# Redesigning a minibinder against the HTH-type transcriptional regulator Cbl

The target, Cbl from Pseudomonadota (possibly a single domain of it): MVTEFKRAFPRVHLVLHQASPEELVRLLLAGDADIGIATEAVTEVPELVSFPYYSWHHCVIAPPEHPLHREPLTLEALAEHPIVTYHHGFTGRAKIDNTFAEAGLAPDIVMAALDADVIKTYVELELGVGIVASMAVDPRRDAGVKVVEGPPLFGQQTSRIAIRRGHYLRSYAYRFIELCAPALNEQSVRQALSPALQE

The starting 76-residue minibinder: MIAEITYGDLYYRIERDEETGKPKIYEWKKGEKAESYAEGLKRIPSDYIILKINYLPQSKEELHPLIETVAKLIAQ

Computed backbone of the complex, before any changes:
């Protein structure tokens, strides 16, 4: 019964390419891409419609016996320790930097990495405390580090799906969008893309 | 349905296993895929309809949810 719907689109080739923020917007506006997936960069272009897709936040990680586990987590407390986090331009690094700057703090970021596996390794080696994406930590696999309990110091990050307003989408594209944003359905997406509602 | 995902020097192909209905996920490095890409991956038939998705995952962590979403679509 449900199995026959799993084959509704047997002749579709999904081609997913990484793009810079400027390139992604350009490709969408030119019609050279059907769908864009990015963070906040796409929300400032009025020719695009976007929907939230995936949300995450930054976690602070430290070795299990680290002093940060025994005190309230604040930007000030965090800034007293050497920090390991992402390279500039990766995984919300700008938000981390801006948050400290807005608080008048100058943290000591001693190491920067491209991904959380490297950051976790440095934290396990006691080179500093880590700031990593929330989806990068699994307590069942990451025994050498522990998430510091506390508020989300750096806020929430949301990946968004973006489509050029008025762009024609085939039905299989709507299915992809529904999987990304289960609160949406094909009808609601079509209405958001339409220049005017009509019967 | 077939999906191809590029991320830096990584290349993923996801396709449906016709016997099980489950997704099969292949991964190569870009420099390593020249022969493997030509040999192990058939050319996409010209009658396939292409859906182009551009994305900006800024780290490997952000790629994981995207791969899962594509795999769910292919398994349907």
């Amino acid at each position: 019964m449900v199995t026959e719907f799993k084959r509704a689109f047997p002749r579709v080739h999904l081609v997913l390419h990484q793009a810079s923020p400027e390139e992604l917007v350009r490709l969408l506006l030119a019609g050279d891409a059907d769908i864009g997936i990015a963070t906040e960069a796409v929300t400032e272009v009025p020719e695009l419609v976007s929907f939230p897709y995936y949300s995450w936040h930054h976690c602070v990680i430290a070795p299990p016996e680290h002093p940060l586990h025994r005190e309230p987590l604040t930007l000030e407390a965090l800034a007293e320790h050497p920090i390991v986090t992402y390279h500039h331009g990766f995984t919300g690094r700008a938000k981390i930097d801006n948050t400290f700057a807005e608080a008048g703090l100058a943290p000591d970021i001693v190491m920067a990495a491209l991904d959380a596996d490297v950051i976790k390794t440095y934290v396990e080696l006691e080179l500093g405390v880590g700031i990593v994406a929330s989806m990068a930590v699994d307590p069942r696999r990451d025994a050498g580090v522990k998430v510091v309990e506390g508020p989300p110091l750096f806020g929430q990050q949301t990946s968004r799906i973006a489509i050029r307003r008025g762009h024609y989408l085939r039905s299989y594209a709507y299915r992809f969008i529904e999987l990304c944003a289960p609160a949406l359905n094909e009808q609601s997406v079509r209405q958001a893309l339409s220049p005017a509602l009509q019967e | 349905m077939i999906a191809e995902i590029t991320y830096g020097d990584l290349y993923y192909r996801i396709e449906r296993d016709e016997e099980t209905g489950k997704p099969k996920i292949y991964e190569w490095k870009k420099g390593e895929k020249a022969e493997s890409y030509a040999e192990g991956l058939k050319r996409i038939p010209s009658d396939y309809i292409i859906l182009k998705i551009n994305y900006l995952p800024q780290s490997k962590e952000e790629l994981h949810p995207l791969i899962e979403t594509v795999a769910k679509l292919i398994a349907q």

The site centred on the target strand running from Val12 to Gln18. The binder's first strand made backbone hydrogen bonds with it, while the binder's fourth strand bonded both to it and to target Asp34–Ile37. The binder's second helix reached from target Tyr86 and Met135 to a largely hydrophobic patch around target Phe176 and Leu179.

All structures and outcomes here were computed, and no affinity was measured. Each design was built on, and compared with, the best one so far, called the incumbent.

## 1. I2H and E4H

Following I2H and E4H, the binder was predicted to bind about as tightly as the incumbent. Both positions lay in the first strand and kept their backbone pairing. Binder Glu4 had hydrogen-bonded to target His13; His4 did not, but the new His2 did, which may have compensated. The starting design remained the incumbent.

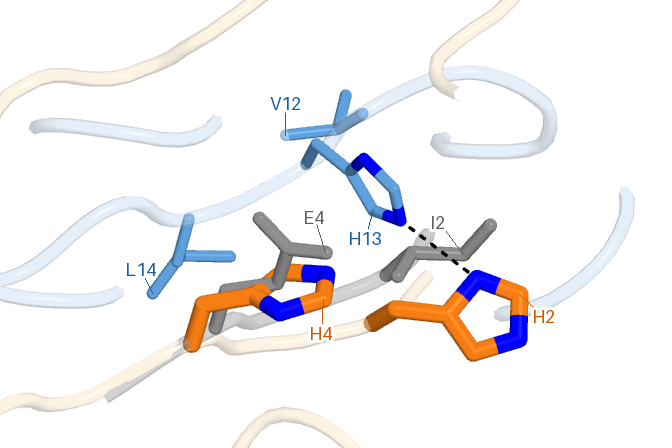
I2H and E4H beside target Val12, His13 and Leu14, with old side chains in gray, new ones in orange and target residues in blue. Dashes in these pictures mark polar contacts in a single prediction; the text goes by what most predictions agree on, which may be fewer bonds.

## 2. A75E

Carrying A75E, the binder formed a modelled interaction that roughly matched the incumbent's. Neither alanine nor glutamate made lasting contact with the target from this position, near the end of the second helix. A salt bridge appeared elsewhere, between binder Lys60 and target Asp117, without evident benefit. The replacement was not kept.

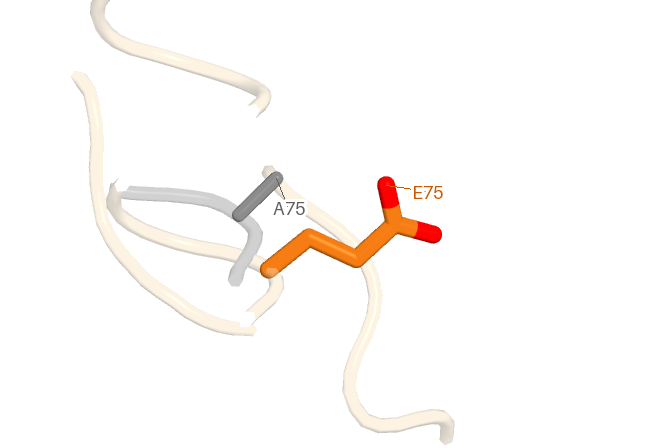
A75E, with no target residue near enough to be drawn.

## 3. I2V and E61S

With I2V and E61S, the computed complex appeared less stable than the incumbent, and the binder could not be placed reliably. Binder Ile2 had contributed backbone bonds, which valine could also make. Binder Glu61, in the second helix, had hydrogen-bonded to target Tyr86 and the backbone of Ala116 while lying against Met135 and Ala136. Serine was probably too short to do the same, although its effect was not isolated. Both replacements were dropped.

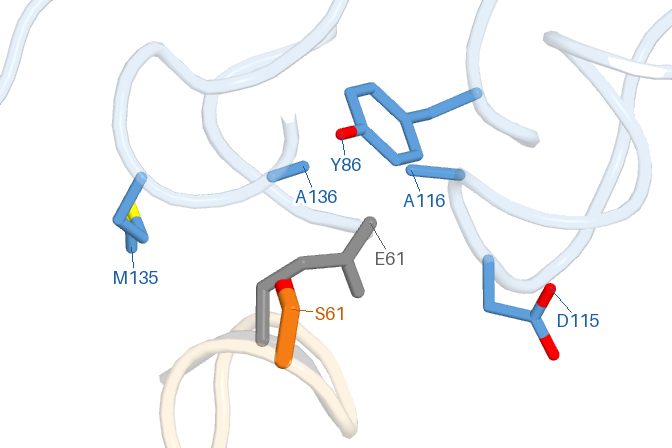
E61S, superimposed on the incumbent's pose, with target Tyr86, Ala116, Met135 and Ala136.

## 4. N54F and V70I

As long as N54F and V70I were included, the binder was expected to outbind the incumbent. In the fourth strand, binder Asn54 had rested against target Leu27 and Ala33, a nonpolar setting for an amide. Phenylalanine kept those contacts and the backbone pairing, and also reached target His17 and Ala19. In the helix, binder Val70 had touched target Leu16, and the larger isoleucine added Leu14. Fuller hydrophobic packing was the likely explanation, though the credit could not be divided. This design became the incumbent.

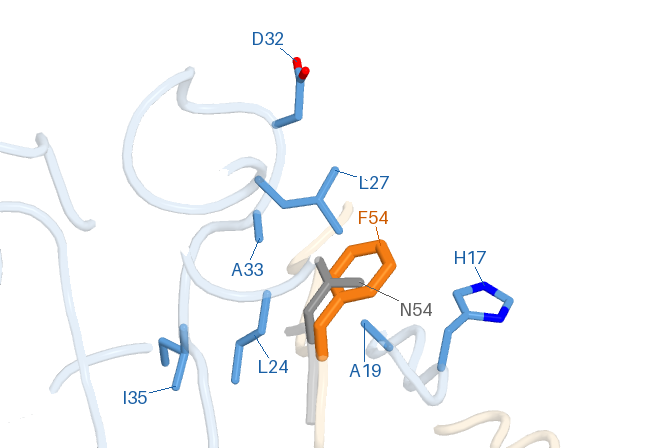
N54F among target His17, Ala19, Leu24, Leu27 and Ala33.

## 5. D47L and L66R

D47L with L66R amounted to a large downgrade in predicted binding, leaving no trustworthy model of the complex. Binder Asp47, in a loop, had only grazed target Arg11, whereas binder Leu66 had sat against target Leu16, Ile37 and Phe176. Forcing a charged arginine into that hydrophobic cluster seemed the likelier problem, but leucine also removed a negative charge near Arg11. Neither replacement was retained.

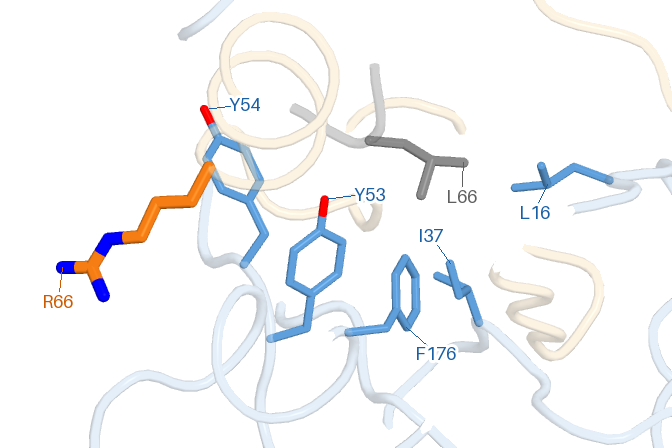
L66R, overlaid on the incumbent's pose, near target Leu16, Ile37 and Phe176.

## 6. K52L and E62T

The K52L and E62T variant probably bound less strongly, according to the prediction. Binder Lys52, in the fourth strand, had hydrogen-bonded to the backbone of target Asp32. Leucine kept the strand pairing and touched target Val15, but gave up that bond. In the helix, binder Glu62 had hydrogen-bonded to target Thr91, whereas threonine only rested against target Trp56 and Met135. The new packing apparently did not repay the lost polar contacts, and the incumbent stood.

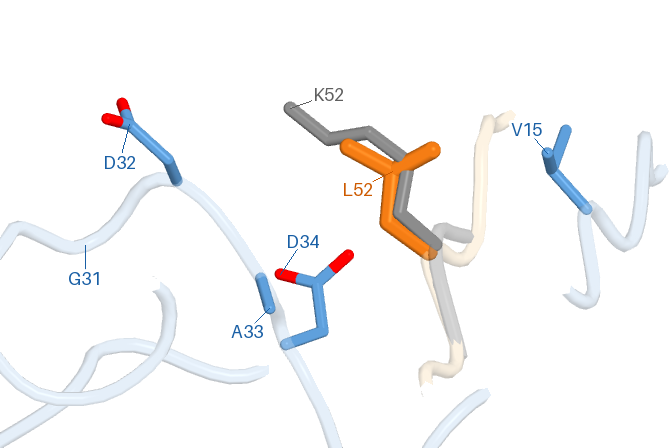
K52L beside target Val15, Asp32 and Asp34.

## 7. E4I and Q76K

Following E4I and Q76K, the binder was expected to hold the target less tightly. Binder Ile4 kept the strand pairing but lost glutamate's hydrogen bond to target His13, and this time no bond from position 2 replaced it. Binder Ile2 also lost its backbone bond to target Val12. At the C-terminus, binder Gln76 had hydrogen-bonded to target Arg175, which the like-charged lysine scarcely approached. Either replacement could have been responsible, and both were discarded.

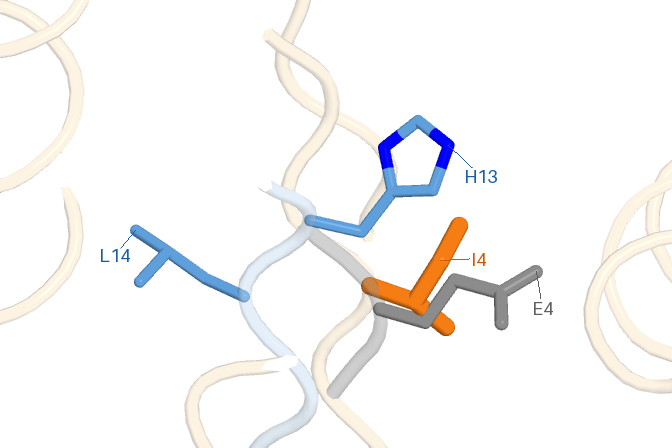
E4I next to target His13 and Leu14.

## 8. I2L and Q58V

Carrying I2L and Q58V, the binder made an interaction predicted to be about as strong as the incumbent's. Binder Leu2 preserved the backbone bonds to target Val12 and Leu14 and added a contact with His13. At loop position 58, valine merely brushed target Gln18, Phe90 and Thr91, as glutamine had. Neither side chain seemed to bear much load, and the incumbent was unchanged.

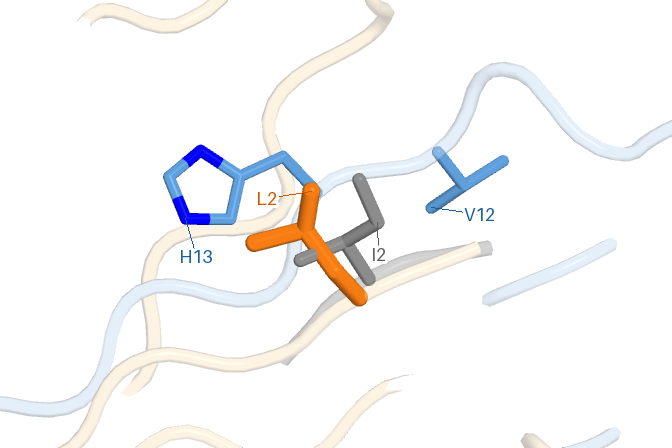
I2L alongside target Val12 and His13.

## 9. I5F

With I5F, the modelled complex appeared far less stable than the incumbent, and no dependable binding arrangement emerged. Binder Ile5, in the first strand, had lain against target Leu16, as did binder Ile53, Leu66 and Ile70. A rigid aromatic ring was presumably too bulky for this crowded spot, even though it was hydrophobic. Isoleucine stayed.

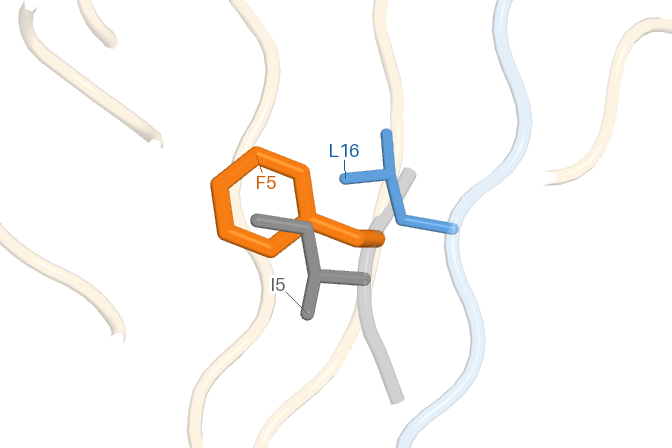
I5F beside target Leu16.

## 10. I5E

With I5E included, the binder was predicted to underperform the incumbent by a wide margin, again without a convincing placement. Glutamate would have put a carboxylate where isoleucine met target Leu16, and burying a charge is costly. Together with the phenylalanine result, this suggested that the position needed both nonpolar character and the right shape. The replacement was rejected.

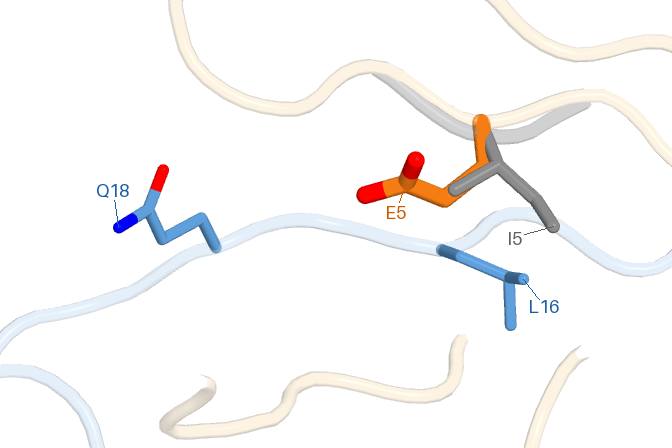
I5E near target Leu16 and Gln18.

## 11. Y48E and K72R

Y48E with K72R was a downgrade to predicted binding. Binder Tyr48, in the loop before the fourth strand, had covered target Arg11, Val12 and His13. Glutamate retained only the Arg11 contact and formed no salt bridge, despite its complementary charge. In the helix, binder Arg72 stayed as marginal to target Leu179 as lysine had been. Loss of the broad aromatic surface was thus the more plausible cause, and neither replacement went forward.

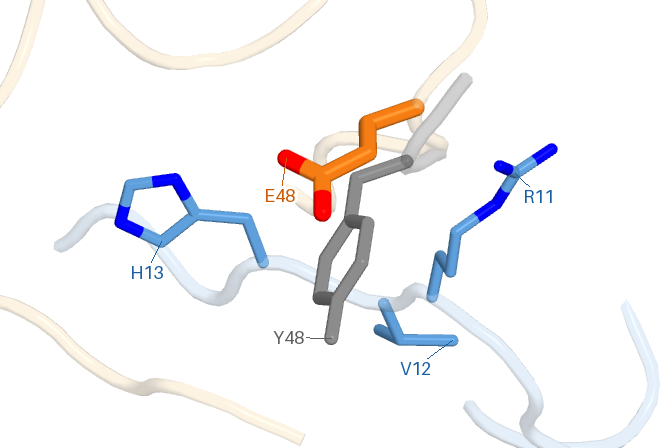
Y48E against target Arg11, Val12 and His13.

## 12. Y55W and L66F

The Y55W and L66F variant probably bound far less strongly, and the prediction settled on no credible complex. Binder Tyr55, at the end of the fourth strand, had lain along target Leu16, His17 and Gln18, with backbone bonds to His17 and Ala19. Binder Leu66 had also met target Leu16. Enlarging both residues may have overfilled the space, although either alone might have been enough. The incumbent was retained.

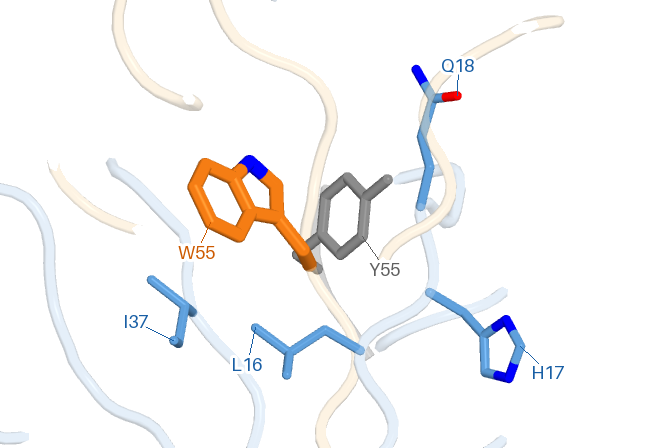
Y55W with target Leu16, His17, Gln18 and Ile37.

## 13. I50K

Following I50K, the binder was predicted to bind more tightly. Binder Ile50, in the fourth strand, had made only glancing contact with target His13, Val15, Asp34 and Tyr172. Lysine settled against Val15 without a new salt bridge, while binder Thr6 lost its hydrogen bond to target His17. The contacts explained the gain only partly; perhaps a flexible side chain could lie across the valine while leaving its polar tip in water. This design became the incumbent.

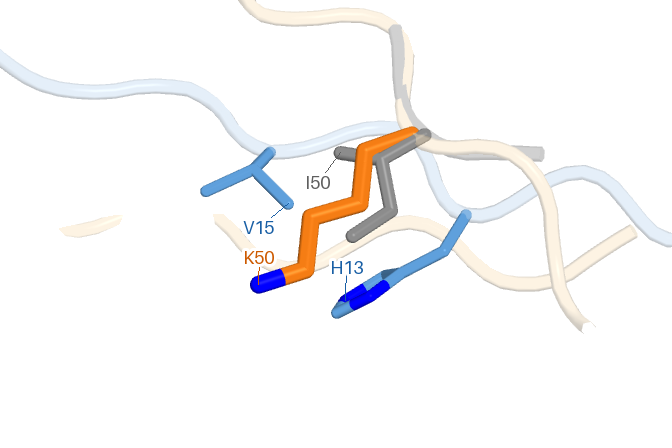
I50K beside target His13 and Val15.

## 14. I5P

Carrying I5P, the binder formed a weaker computed interaction than the incumbent. Proline still touched target Leu16, but neighbouring binder Glu4 lost its backbone hydrogen bond to that residue. Being small and nonpolar, proline apparently fitted the space, yet its ring constrains the backbone and probably disturbed the strand pairing. Isoleucine was kept.

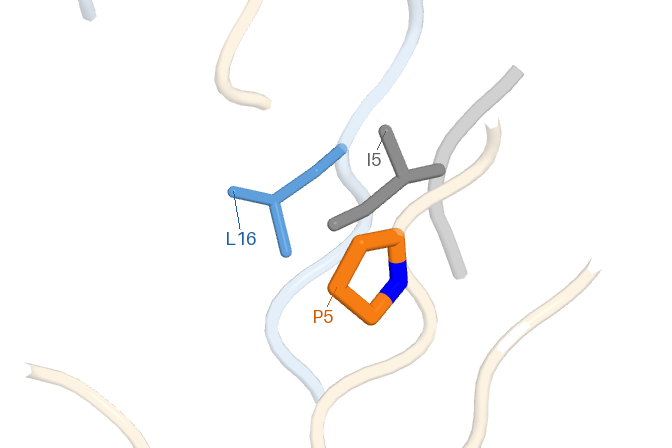
I5P against target Leu16.

## 15. L56S and Q58M

With L56S and Q58M, the predicted complex appeared more stable than the incumbent. Both lay in the loop after the fourth strand. Serine gave up leucine's contacts with target Ser20, Pro21, Ala38 and Thr39 but kept the backbone bond to Ile37. Methionine, like glutamine, only skimmed target Phe90 and Thr91.

Elsewhere, binder Pro57 gained contact with target Phe90 and binder Ile70 with target Phe176, while binder Tyr7 and Gly8 let go of target Gln18. The loop may have reseated more comfortably, but the contacts gave no clear explanation, and neither replacement was tried alone. Both passed into the new incumbent.

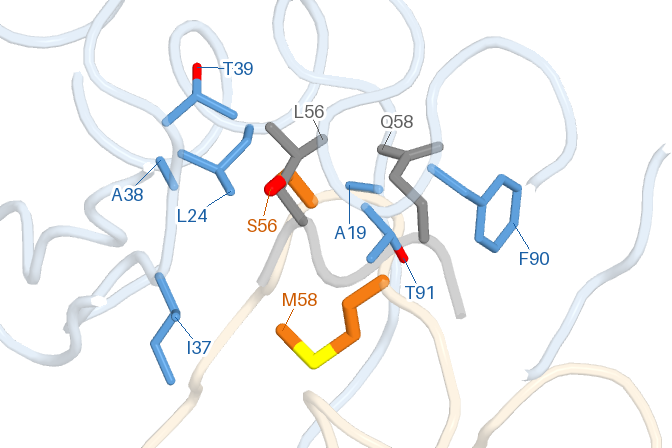
L56S and Q58M near target Ile37, Ala38, Thr39, Phe90 and Thr91.

## 16. K50E and A75I

With K50E and A75I included, the binder was expected to track the incumbent closely. Binder Glu50 kept lysine's contact with target Val15, though not with His13, and binder Lys52 lost its hold on target Asp32. Binder Ile75, like alanine, stayed clear of the target. Tolerance of the charge reversal suggested that lysine's advantage had not depended on positive charge. The incumbent stayed.

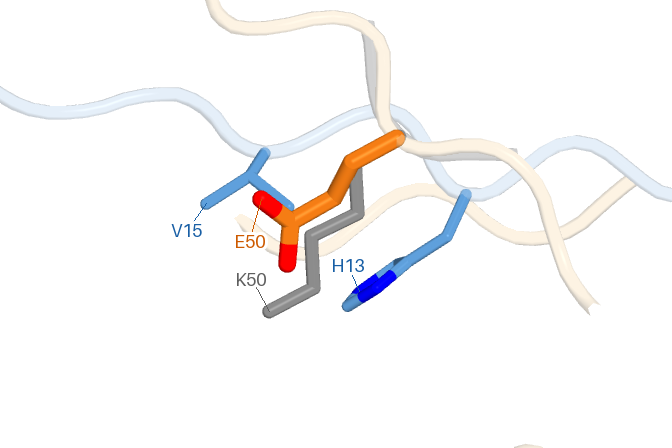
K50E beside target His13 and Val15.

## The final design

The best design was the fifteenth, carrying I50K, N54F, L56S, Q58M and V70I. Its predicted binding was far better than that of the starting design, and its interface was modelled with confidence.

Its sequence: MIAEITYGDLYYRIERDEETGKPKIYEWKKGEKAESYAEGLKRIPSDYIKLKIFYSPMSKEELHPLIETIAKLIAQ

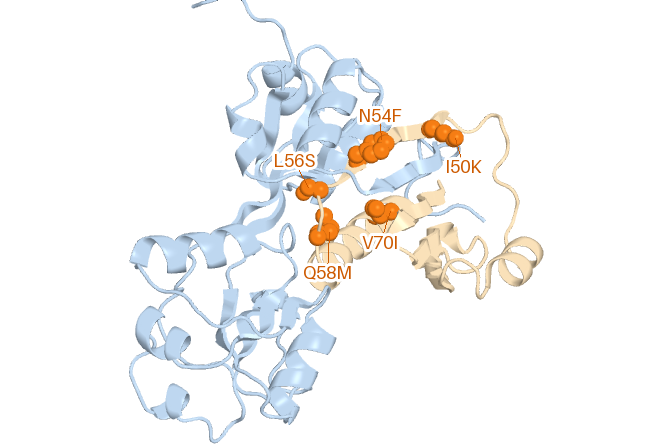
The final complex, with the target in pale blue, the binder in pale orange and side chains that differ from the start as orange spheres.

## What this target wants from a binder

The predictions favored intact backbone pairing through binder positions 2–6 and 49–56, supported by closely fitted hydrophobic side chains. Around target Leu16 and Phe176, this meant binder Ile5, Ile53, Tyr55, Leu66 and Ile70. Aromatic rings suited binder position 48, over target Arg11–His13, and position 54, against target Leu27 and Ala33, although the evidence came from paired replacements.

Around that core, the models favored keeping hydrogen bonds from binder Glu4, Lys52, Glu61, Glu62 and Gln76 to target His13, Asp32, Tyr86, Thr91 and Arg175, respectively. Binder position 50 appeared to suit a long polar side chain of either charge. Serine at 56 and methionine at 58 were favored as a pair, while positions 2 and 75 tolerated some variety.

Above all, the predictions argued against charge or aromatic bulk at binder position 5, and probably at 66, against proline at position 5 in the paired strand, and against trading established hydrogen bonds for minor nonpolar contacts.